# Design review of an antibody Fv against a DUF4286 family protein

The target was a DUF4286 family protein from Pseudomonadota.

Target sequence: MKFTYVVLTNPTSPEDEAEFNRWYTEQHLKDVLRVPGVVSAQRYKRTEKQRGSGPQQWSYLALYECDAKDPDVVTNGIQERYNTPDMVISPTLAEARYACYFEPITDVVRKPGA

Starting Fv, with heavy (HC) and light (LC) chains each numbered sequentially: VH: EVQLVESGGGLIQPGGSLRLSCVVSGFKNFNNMLSWIRQAPGKGLEWVSVIFQSGFTKYADSVKGRFTISRDSSQNTLYLQMNSLRAEDTAVYYCARRDVRTMAWGQGTLVTVSS VL: DIQMTQSPSPLSASVGDRVTITCQASQDINKHLNWYQQKPGKAPKLLIHDASTLEAGVPSRFSGSGSGTDFTFTISSLQPEDIATYYCQQLKRYQVTFGGGTKVEIK

The two are predicted to dock like this:
């Protein structure tokens, strides 16, 4: 089955932000890509301008596209590697985070004529 | 400075229950891979349990179903609830926190299970 | 589980002797192996991480080597204060495991 692993994170402080981004981009994405079932990864930074004034507690997003029998394949692969040499976890990663699996309920819908 | 301080050990009868505590300080990330490791008198070191940052838990087969690891992040405290204690559970219990390549250890707390 | 086989189990040596302790992993652990010293009534003290990297303040007579499955810990010249039990520990996986320990005694 195909699913997206949605991860929202922050650095531990503004002083840690540069090292957080270096670690995440240069090391962590590659380590997560080695987990069975993880197909692709992309990082995003929250833009300054937003449509509304709702909660904006997360500065960074990672989207992992996955294809596995079920999400437990990815969960187990991460557990086996987390904070070992196979998946180093930076001390600049804040403890609070959002992480959730979502499955597609539509095909990609595109603007007509695009 | 990093510190791990265990407490709650003591003498208990077989079949009894006991809860160990470990206060953890000096880390930026309290929740990162906290473990219990034990050492029976005159014996080697045995991994008992781990709690992951995510909240998932794992146990050694010898304690599975009897012991429960948990934590309270607001108190920076790790717990081990030990139920149905047996004589072979007699040991010094160490709290430990894992970084990737190293571990920090507490001083240990003695649990004695005897009649 | 990754099993760690440590030898010799007890060891007696004289002051000034070269002491060698070996540890074998049941599967490849790269260099993810630590060595500890434990004195009676104390928690294990980390001496070496990543098979060969000495911790700060550890005397240079202690050394470690190896990778993969076979590892060696050496005391180049045994001192009276080195009486302790020594343990290897693998950190390749989340479930850390330990060798059975080597009690080092002075003859």
């Amino acid at each position: 089955m195909k699913f997206t692993y949605v991860v929202l994170t922050n650095p531990t402080s503004p002083e840690d932000e540069a090292e957080f981004n270096r670690w995440y981009t240069e090391q962590h994405l590659k380590d997560v890509l080695r987990v069975p079932g993880v197909v692709s990864a992309q990082r995003y930074k929250r833009t300054e301008k937003q449509r509304g004034s709702g909660p904006q507690q997360w500065s960074y997003l990672a989207l992992y596209e996955c294809d596995a029998k079920d999400p437990d394949v990815v969960t187990n692969g991460i557990q086996e590697r987390y904070n070992t040499p196979d998946m180093v976890i930076s001390p600049t990663l804040a403890e609070a985070r959002y992480a959730c699996y979502f499955e597609p309920i539509t095909d990609v819908v595109r603007k007509p004529g695009a | 400075e990093v510190q791990l301080v265990e407490s709650g050990g003591g003498l208990i009868q077989p079949g009894g229950s006991l809860r160990l505590s470990c206060v953890v300080s000096g880390f930026k990330n309290f929740n990162n891979m906290l473990s219990w490791i034990r050492q029976a008198p005159g014996k080697g070191l045995e991994w008992v349990s781990v709690i992951f940052q995510s909240g998932f838990t794992k146990y050694a087969d010898s304690v599975k179903g009897r012991f429960t690891i948990s934590r309270d992040s607001s108190q920076n405290t790790l717990y081990l609830q030990m139920n149905s204690l047996r004589a072979e559970d007699t040991a010094v219990y160490y709290c430990a926190r894992r970084d990737v390549r190293t571990m920090a250890w507490g001083q240990g707390t003695l649990v004695t299970v005897s009649s | 589980d990754i099993q760690m086989t440590q030898s010799p189990s007890p060891l007696s040596a004289s002051v000034g002797d070269r002491v060698t302790i070996t540890c074998q992993a049941s599967q490849d652990i790269n260099k993810h192996l630590n060595w500890y010293q434990q004195k009676p009534g104390k928690a294990p003290k980390l001496l070496i991480h990543d098979a060969s990297t000495l911790e700060a303040g550890v005397p240079s007579r202690f050394s470690g080597s190896g990778s993969g499955t076979d590892f060696t810990f050496t005391i180049s010249s045994l001192q009276p204060e080195d009486i302790a039990t020594y343990y290897c520990q693998q950190l390749k996986r989340y479930q850390v495991t330990f060798g059975g320990g080597t009690k080092v005694e002075i003859k």

All structures and outcomes described here were computed, and none was verified by measurement.

## HC R98S

HC R98, in CDR-H3, hydrogen-bonded with target N83 and rested against target T84. With serine there, the variant was predicted to fall far behind the starting design, which remained the incumbent. It could not be placed reliably on the target, suggesting that arginine's reach and hydrogen bonding helped anchor the loop.

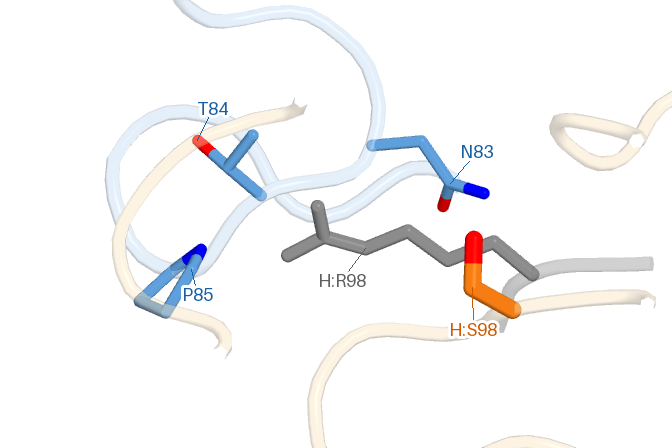
HC R98S is shown with the old side chain in gray, the new one in orange, and target N83, T84 and P85 in blue. These views use one predicted model apiece and draw its polar contacts as dashes; a bond that most other predictions lack is treated as absent in the text.

## HC N29K and HC R98F

Lysine replaced HC N29, a CDR-H1 residue lying against target E95, and phenylalanine replaced HC R98 beside target N83 and T84. Predicted binding heavily favored the incumbent. Again no dependable pose emerged. Aromatic bulk apparently could not stand in for arginine, although HC N29K may have contributed.

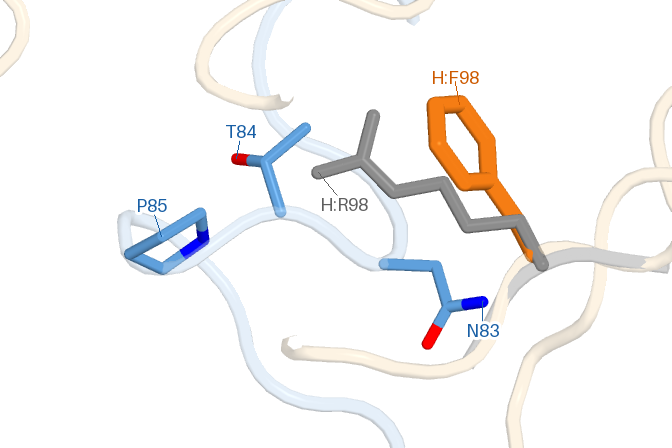
HC R98F is shown near target N83, T84 and P85, with the variant laid onto the earlier pose.

## LC Y94W

LC Y94, in CDR-L3, leaned on target E80. The variant carrying tryptophan roughly matched the incumbent in modelled binding and was not kept. The larger ring preserved that contact, while HC M33 lost its packing against target Y82 and HC Q53 its hydrogen bond to the target E95 backbone.

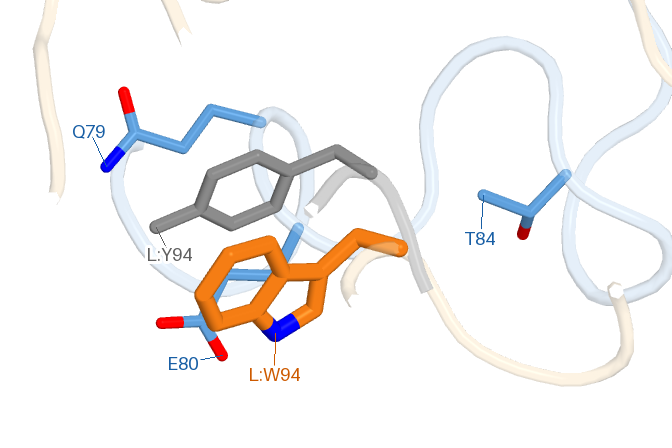
LC Y94W is shown beside target Q79, E80 and T84.

## LC K92R and LC Y94W

The same substitution opposite target E80 was paired with arginine in place of LC K92, which formed a salt bridge with target D86. This variant was predicted to outperform the incumbent and replaced it.

Both positions kept their partners. HC K58 gained a salt bridge to target E80, while HC N31 and HC M33 lost some packing. Since tryptophan alone had tied, arginine likely made the difference, by itself or together with it. Its broad guanidinium group may suit the target's aspartate better than lysine's amine.

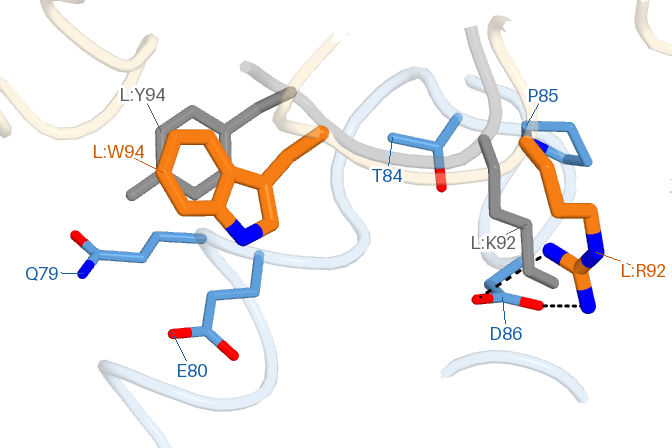
LC K92R and LC Y94W are shown with target Q79, E80, T84, P85 and D86.

## HC F56N

HC F56, in CDR-H2, lay against target Q79. With asparagine there, the predicted advantage went to the variant, which became the incumbent. HC N56 stayed against target Q79 and added a hydrogen bond to it. An amide probably suited this polar partner better than a ring that offered only packing.

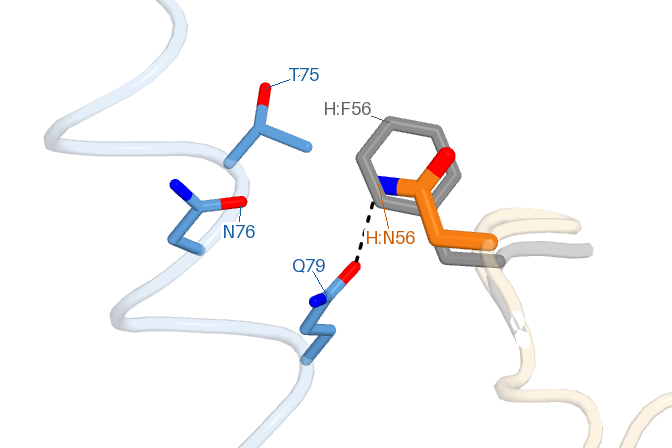
HC F56N is shown alongside target T75, N76 and Q79.

## HC F52S

HC F52, also in CDR-H2, likewise pressed against target Q79. The serine variant fell far short of the incumbent in computed binding. HC S52 held no lasting contact, and the pose shifted. CDR-L3 gained packing, but HC Q53, HC S54 and HC K58 lost their interactions with target Y82, Q79 and E80, respectively. The ring probably seated the whole CDR-H2 loop.

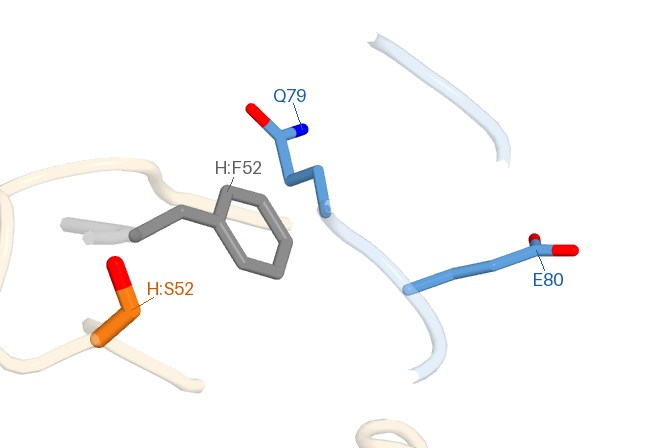
HC F52S is shown next to target Q79 and E80.

## HC F30S and HC Q53F

Serine replaced HC F30, which only grazed target E95 from CDR-H1. Phenylalanine replaced HC Q53, which touched target Y82 and hydrogen-bonded to target R97 from CDR-H2. The variant was predicted to beat the incumbent, and both substitutions were carried forward.

HC F53 gave up the hydrogen bond but spread across target I78, Q79 and Y82, while HC S30 remained at the fringe of target E95. Covering that partly hydrophobic patch plausibly explained the gain, though neither substitution was tested alone.

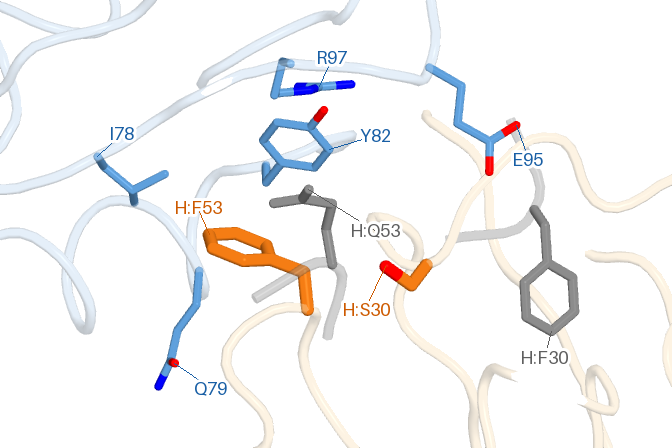
HC Q53F and HC F30S are shown with target I78, Q79, Y82, E95 and R97.

## HC S54R

HC S54, in CDR-H2, hydrogen-bonded to target Q79. Against the arginine variant, the incumbent held the predicted advantage. The hydrogen bond disappeared and the new positive charge sat close to target R97, so a useful interaction was probably traded for repulsion.

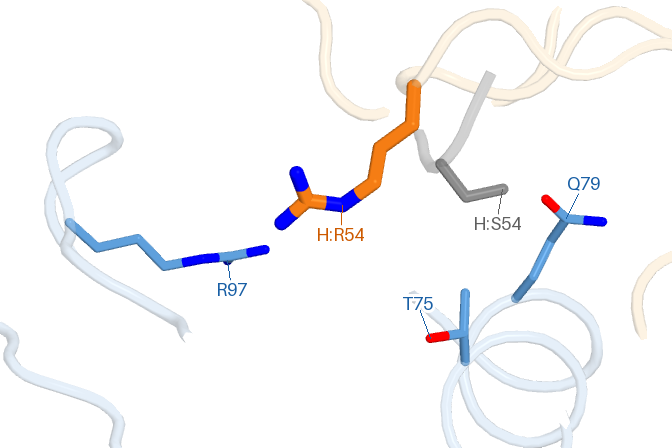
HC S54R is shown among target T75, Q79 and R97.

## HC N56Y and HC V100T

Tyrosine replaced HC N56, by then hydrogen-bonded to target N76 and Q79. Threonine replaced HC V100, a CDR-H3 residue nestled against target N83, T84, P85 and V88. The variant trailed the incumbent in modelled binding.

HC Y56 touched target Q79 without hydrogen bonding, much as phenylalanine had. HC T100 made a backbone hydrogen bond with target N83 but kept its packing only at target T84 and P85. Either the lost amide bonds or the reduced hydrophobic contact could have been responsible.

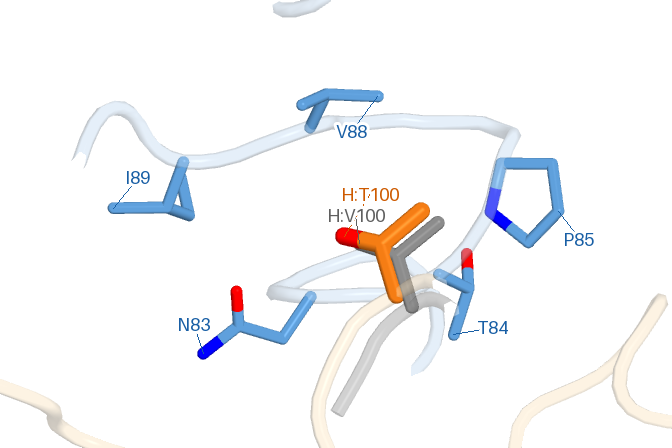
HC V100T is shown with target N83, T84, P85, V88 and I89.

## HC M33P and LC H32Y

Proline replaced HC M33, which brushed target Q79, Y82 and T84 from CDR-H1. Tyrosine replaced LC H32, which rested on target P85 from CDR-L1. The variant was predicted to perform far worse than the incumbent. LC Y32 still met target P85, but HC P33 had no persistent contact. Proline may have strained its loop, although the contacts hardly accounted for so large a loss.

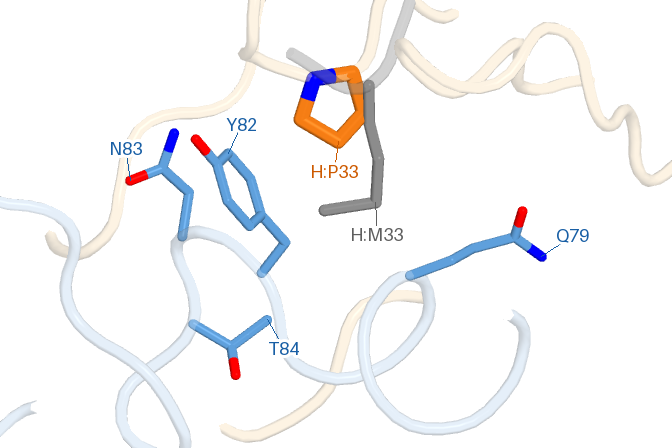
HC M33P is shown near target Q79, Y82, N83 and T84.

## LC R93T

LC R93, in CDR-L3, formed a salt bridge with target D86. With threonine there, predicted binding favored the variant, which became the incumbent.

LC T93 merely skimmed target T84, but HC N32 gained packing against target N83, and HC V100 gained a backbone hydrogen bond to the same residue. With LC R92 already paired to target D86, the neighboring arginine may have been redundant, and removing it may have let the heavy chain settle more closely.

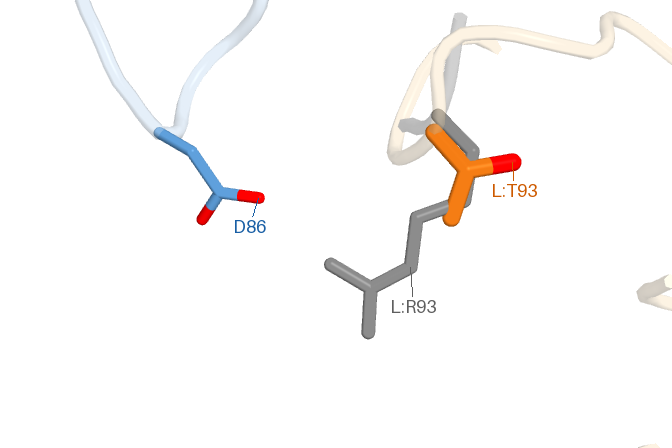
LC R93T is shown beside target D86.

## HC T57S

HC T57, in CDR-H2, had no consistent contact with the target. The serine variant was about level with the incumbent in computed binding and was not adopted. Serine did not engage the target either, which likely explained the tie, although HC N32 lost its packing against target N83.

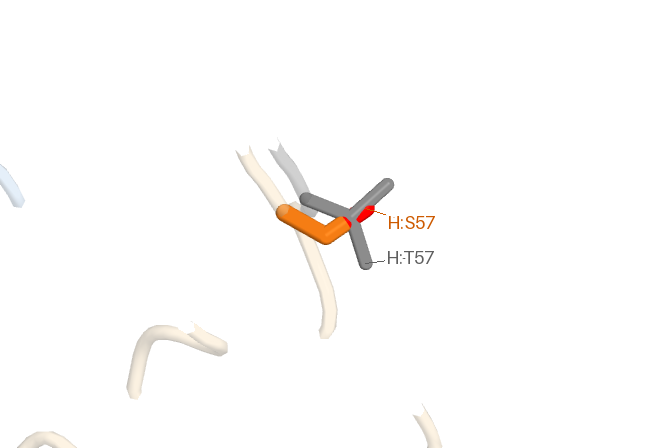
HC T57S is shown with no target residue close enough to be drawn.

## HC M33P and LC H32Y on the LC T93 background

This pair returned in an incumbent that now carried LC T93. HC M33 still lightly touched target Q79, Y82 and T84, and LC H32 still lay on target P85. The variant was predicted to perform like the incumbent, which stayed.

HC P33 grazed target Y82 and N83, and LC Y32 stayed on target P85. HC R98 gained a hydrogen bond to the target N83 backbone, while HC F52 lost its packing against target E80. The pair's earlier penalty therefore seemed to depend on the surrounding sequence.

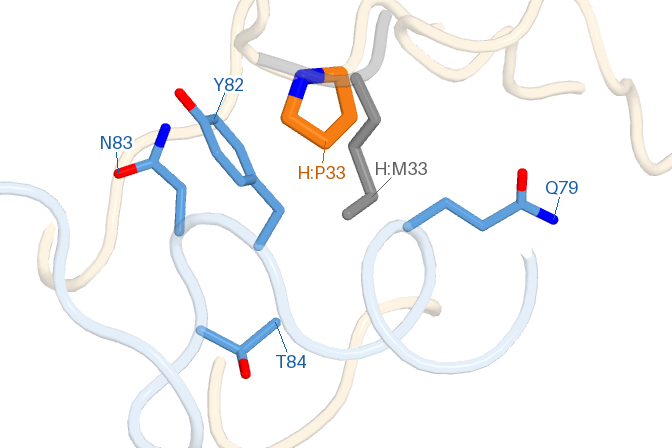
HC M33P is shown with target Q79, Y82, N83 and T84.

## HC F53L and LC L91E

Leucine replaced HC F53, which covered target I78, Q79 and Y82. Glutamate replaced LC L91, a CDR-L3 residue in marginal contact with target P85. The predicted advantage went to the incumbent by a wide margin, and the variant had no trustworthy pose. Leucine may have covered the patch poorly, or glutamate may have put a charge in an unsuitable environment; the effects could not be separated.

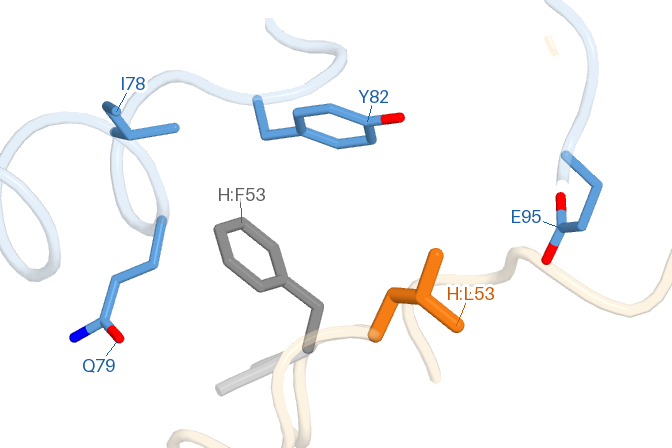
HC F53L is shown near target I78, Q79, Y82 and E95, with the variant laid onto the earlier pose.

## HC N31V

HC N31, in CDR-H1, sat against target Y82 and hydrogen-bonded to it. The valine variant approximately equalled the incumbent in modelled binding and was not retained. HC V31 made no stable contact and HC N32 lost its packing against target N83, but the HC N29 backbone gained a hydrogen bond to target E95, which perhaps compensated.

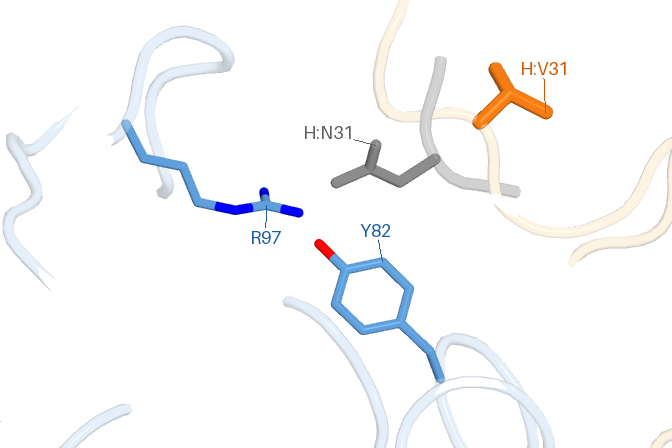
HC N31V is shown next to target Y82 and R97.

## The design carrying HC F30S, Q53F and F56N with LC K92R, R93T and Y94W

The best design was the incumbent established by LC R93T. It was predicted to bind far better than the starting Fv, and its interface was modelled with confidence.

Final sequences: VH: EVQLVESGGGLIQPGGSLRLSCVVSGFKNSNNMLSWIRQAPGKGLEWVSVIFFSGNTKYADSVKGRFTISRDSSQNTLYLQMNSLRAEDTAVYYCARRDVRTMAWGQGTLVTVSS VL: DIQMTQSPSPLSASVGDRVTITCQASQDINKHLNWYQQKPGKAPKLLIHDASTLEAGVPSRFSGSGSGTDFTFTISSLQPEDIATYYCQQLRTWQVTFGGGTKVEIK

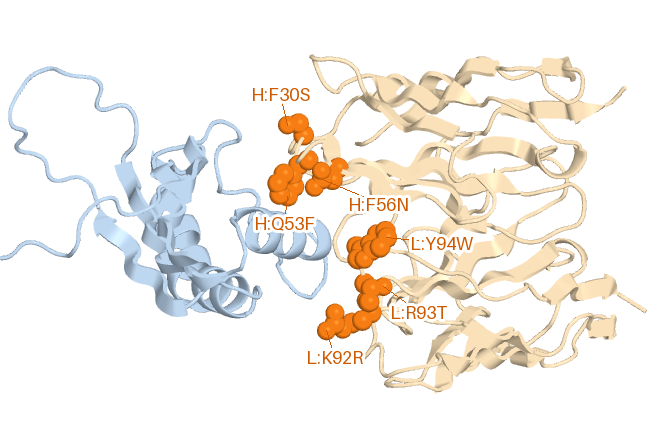
The final complex is shown with the target in pale blue, the binder in pale orange, and side chains that differ from the start as orange spheres.

## What the predictions favored

Along the target helix from N76 to E80 and the adjoining Y82, the predictions favored a mixed CDR-H2 surface. Aromatic rings at HC 52 and 53 supplied packing, while small polar side chains at HC 54 and 56 hydrogen-bonded to the target's amides. Target E80 was met by the positive charge of HC K58 and an aromatic ring at LC 94.

On the target loop from N83 to V88, they favored arginine at HC 98, even though it retained only packing against target T84 in the final model. Compact, hydrophobic HC V100 spanned this loop, and a ring at LC 32 covered target P85. Target D86 was best served by arginine at LC 92 beside a neutral threonine at LC 93. Polar HC S30, N31 and N32 hydrogen-bonded to target E95, Y82 and N83, respectively, although HC N31 appeared replaceable.

The predictions argued against shrinking HC F52, replacing HC R98, or placing a positive charge at HC 54 near target R97. An aromatic ring at HC 56 was also less favorable than asparagine. HC N29K, M33P, F53L and V100T, and LC H32Y and L91E, appeared in losing variants only as members of pairs, so their individual costs remained uncertain.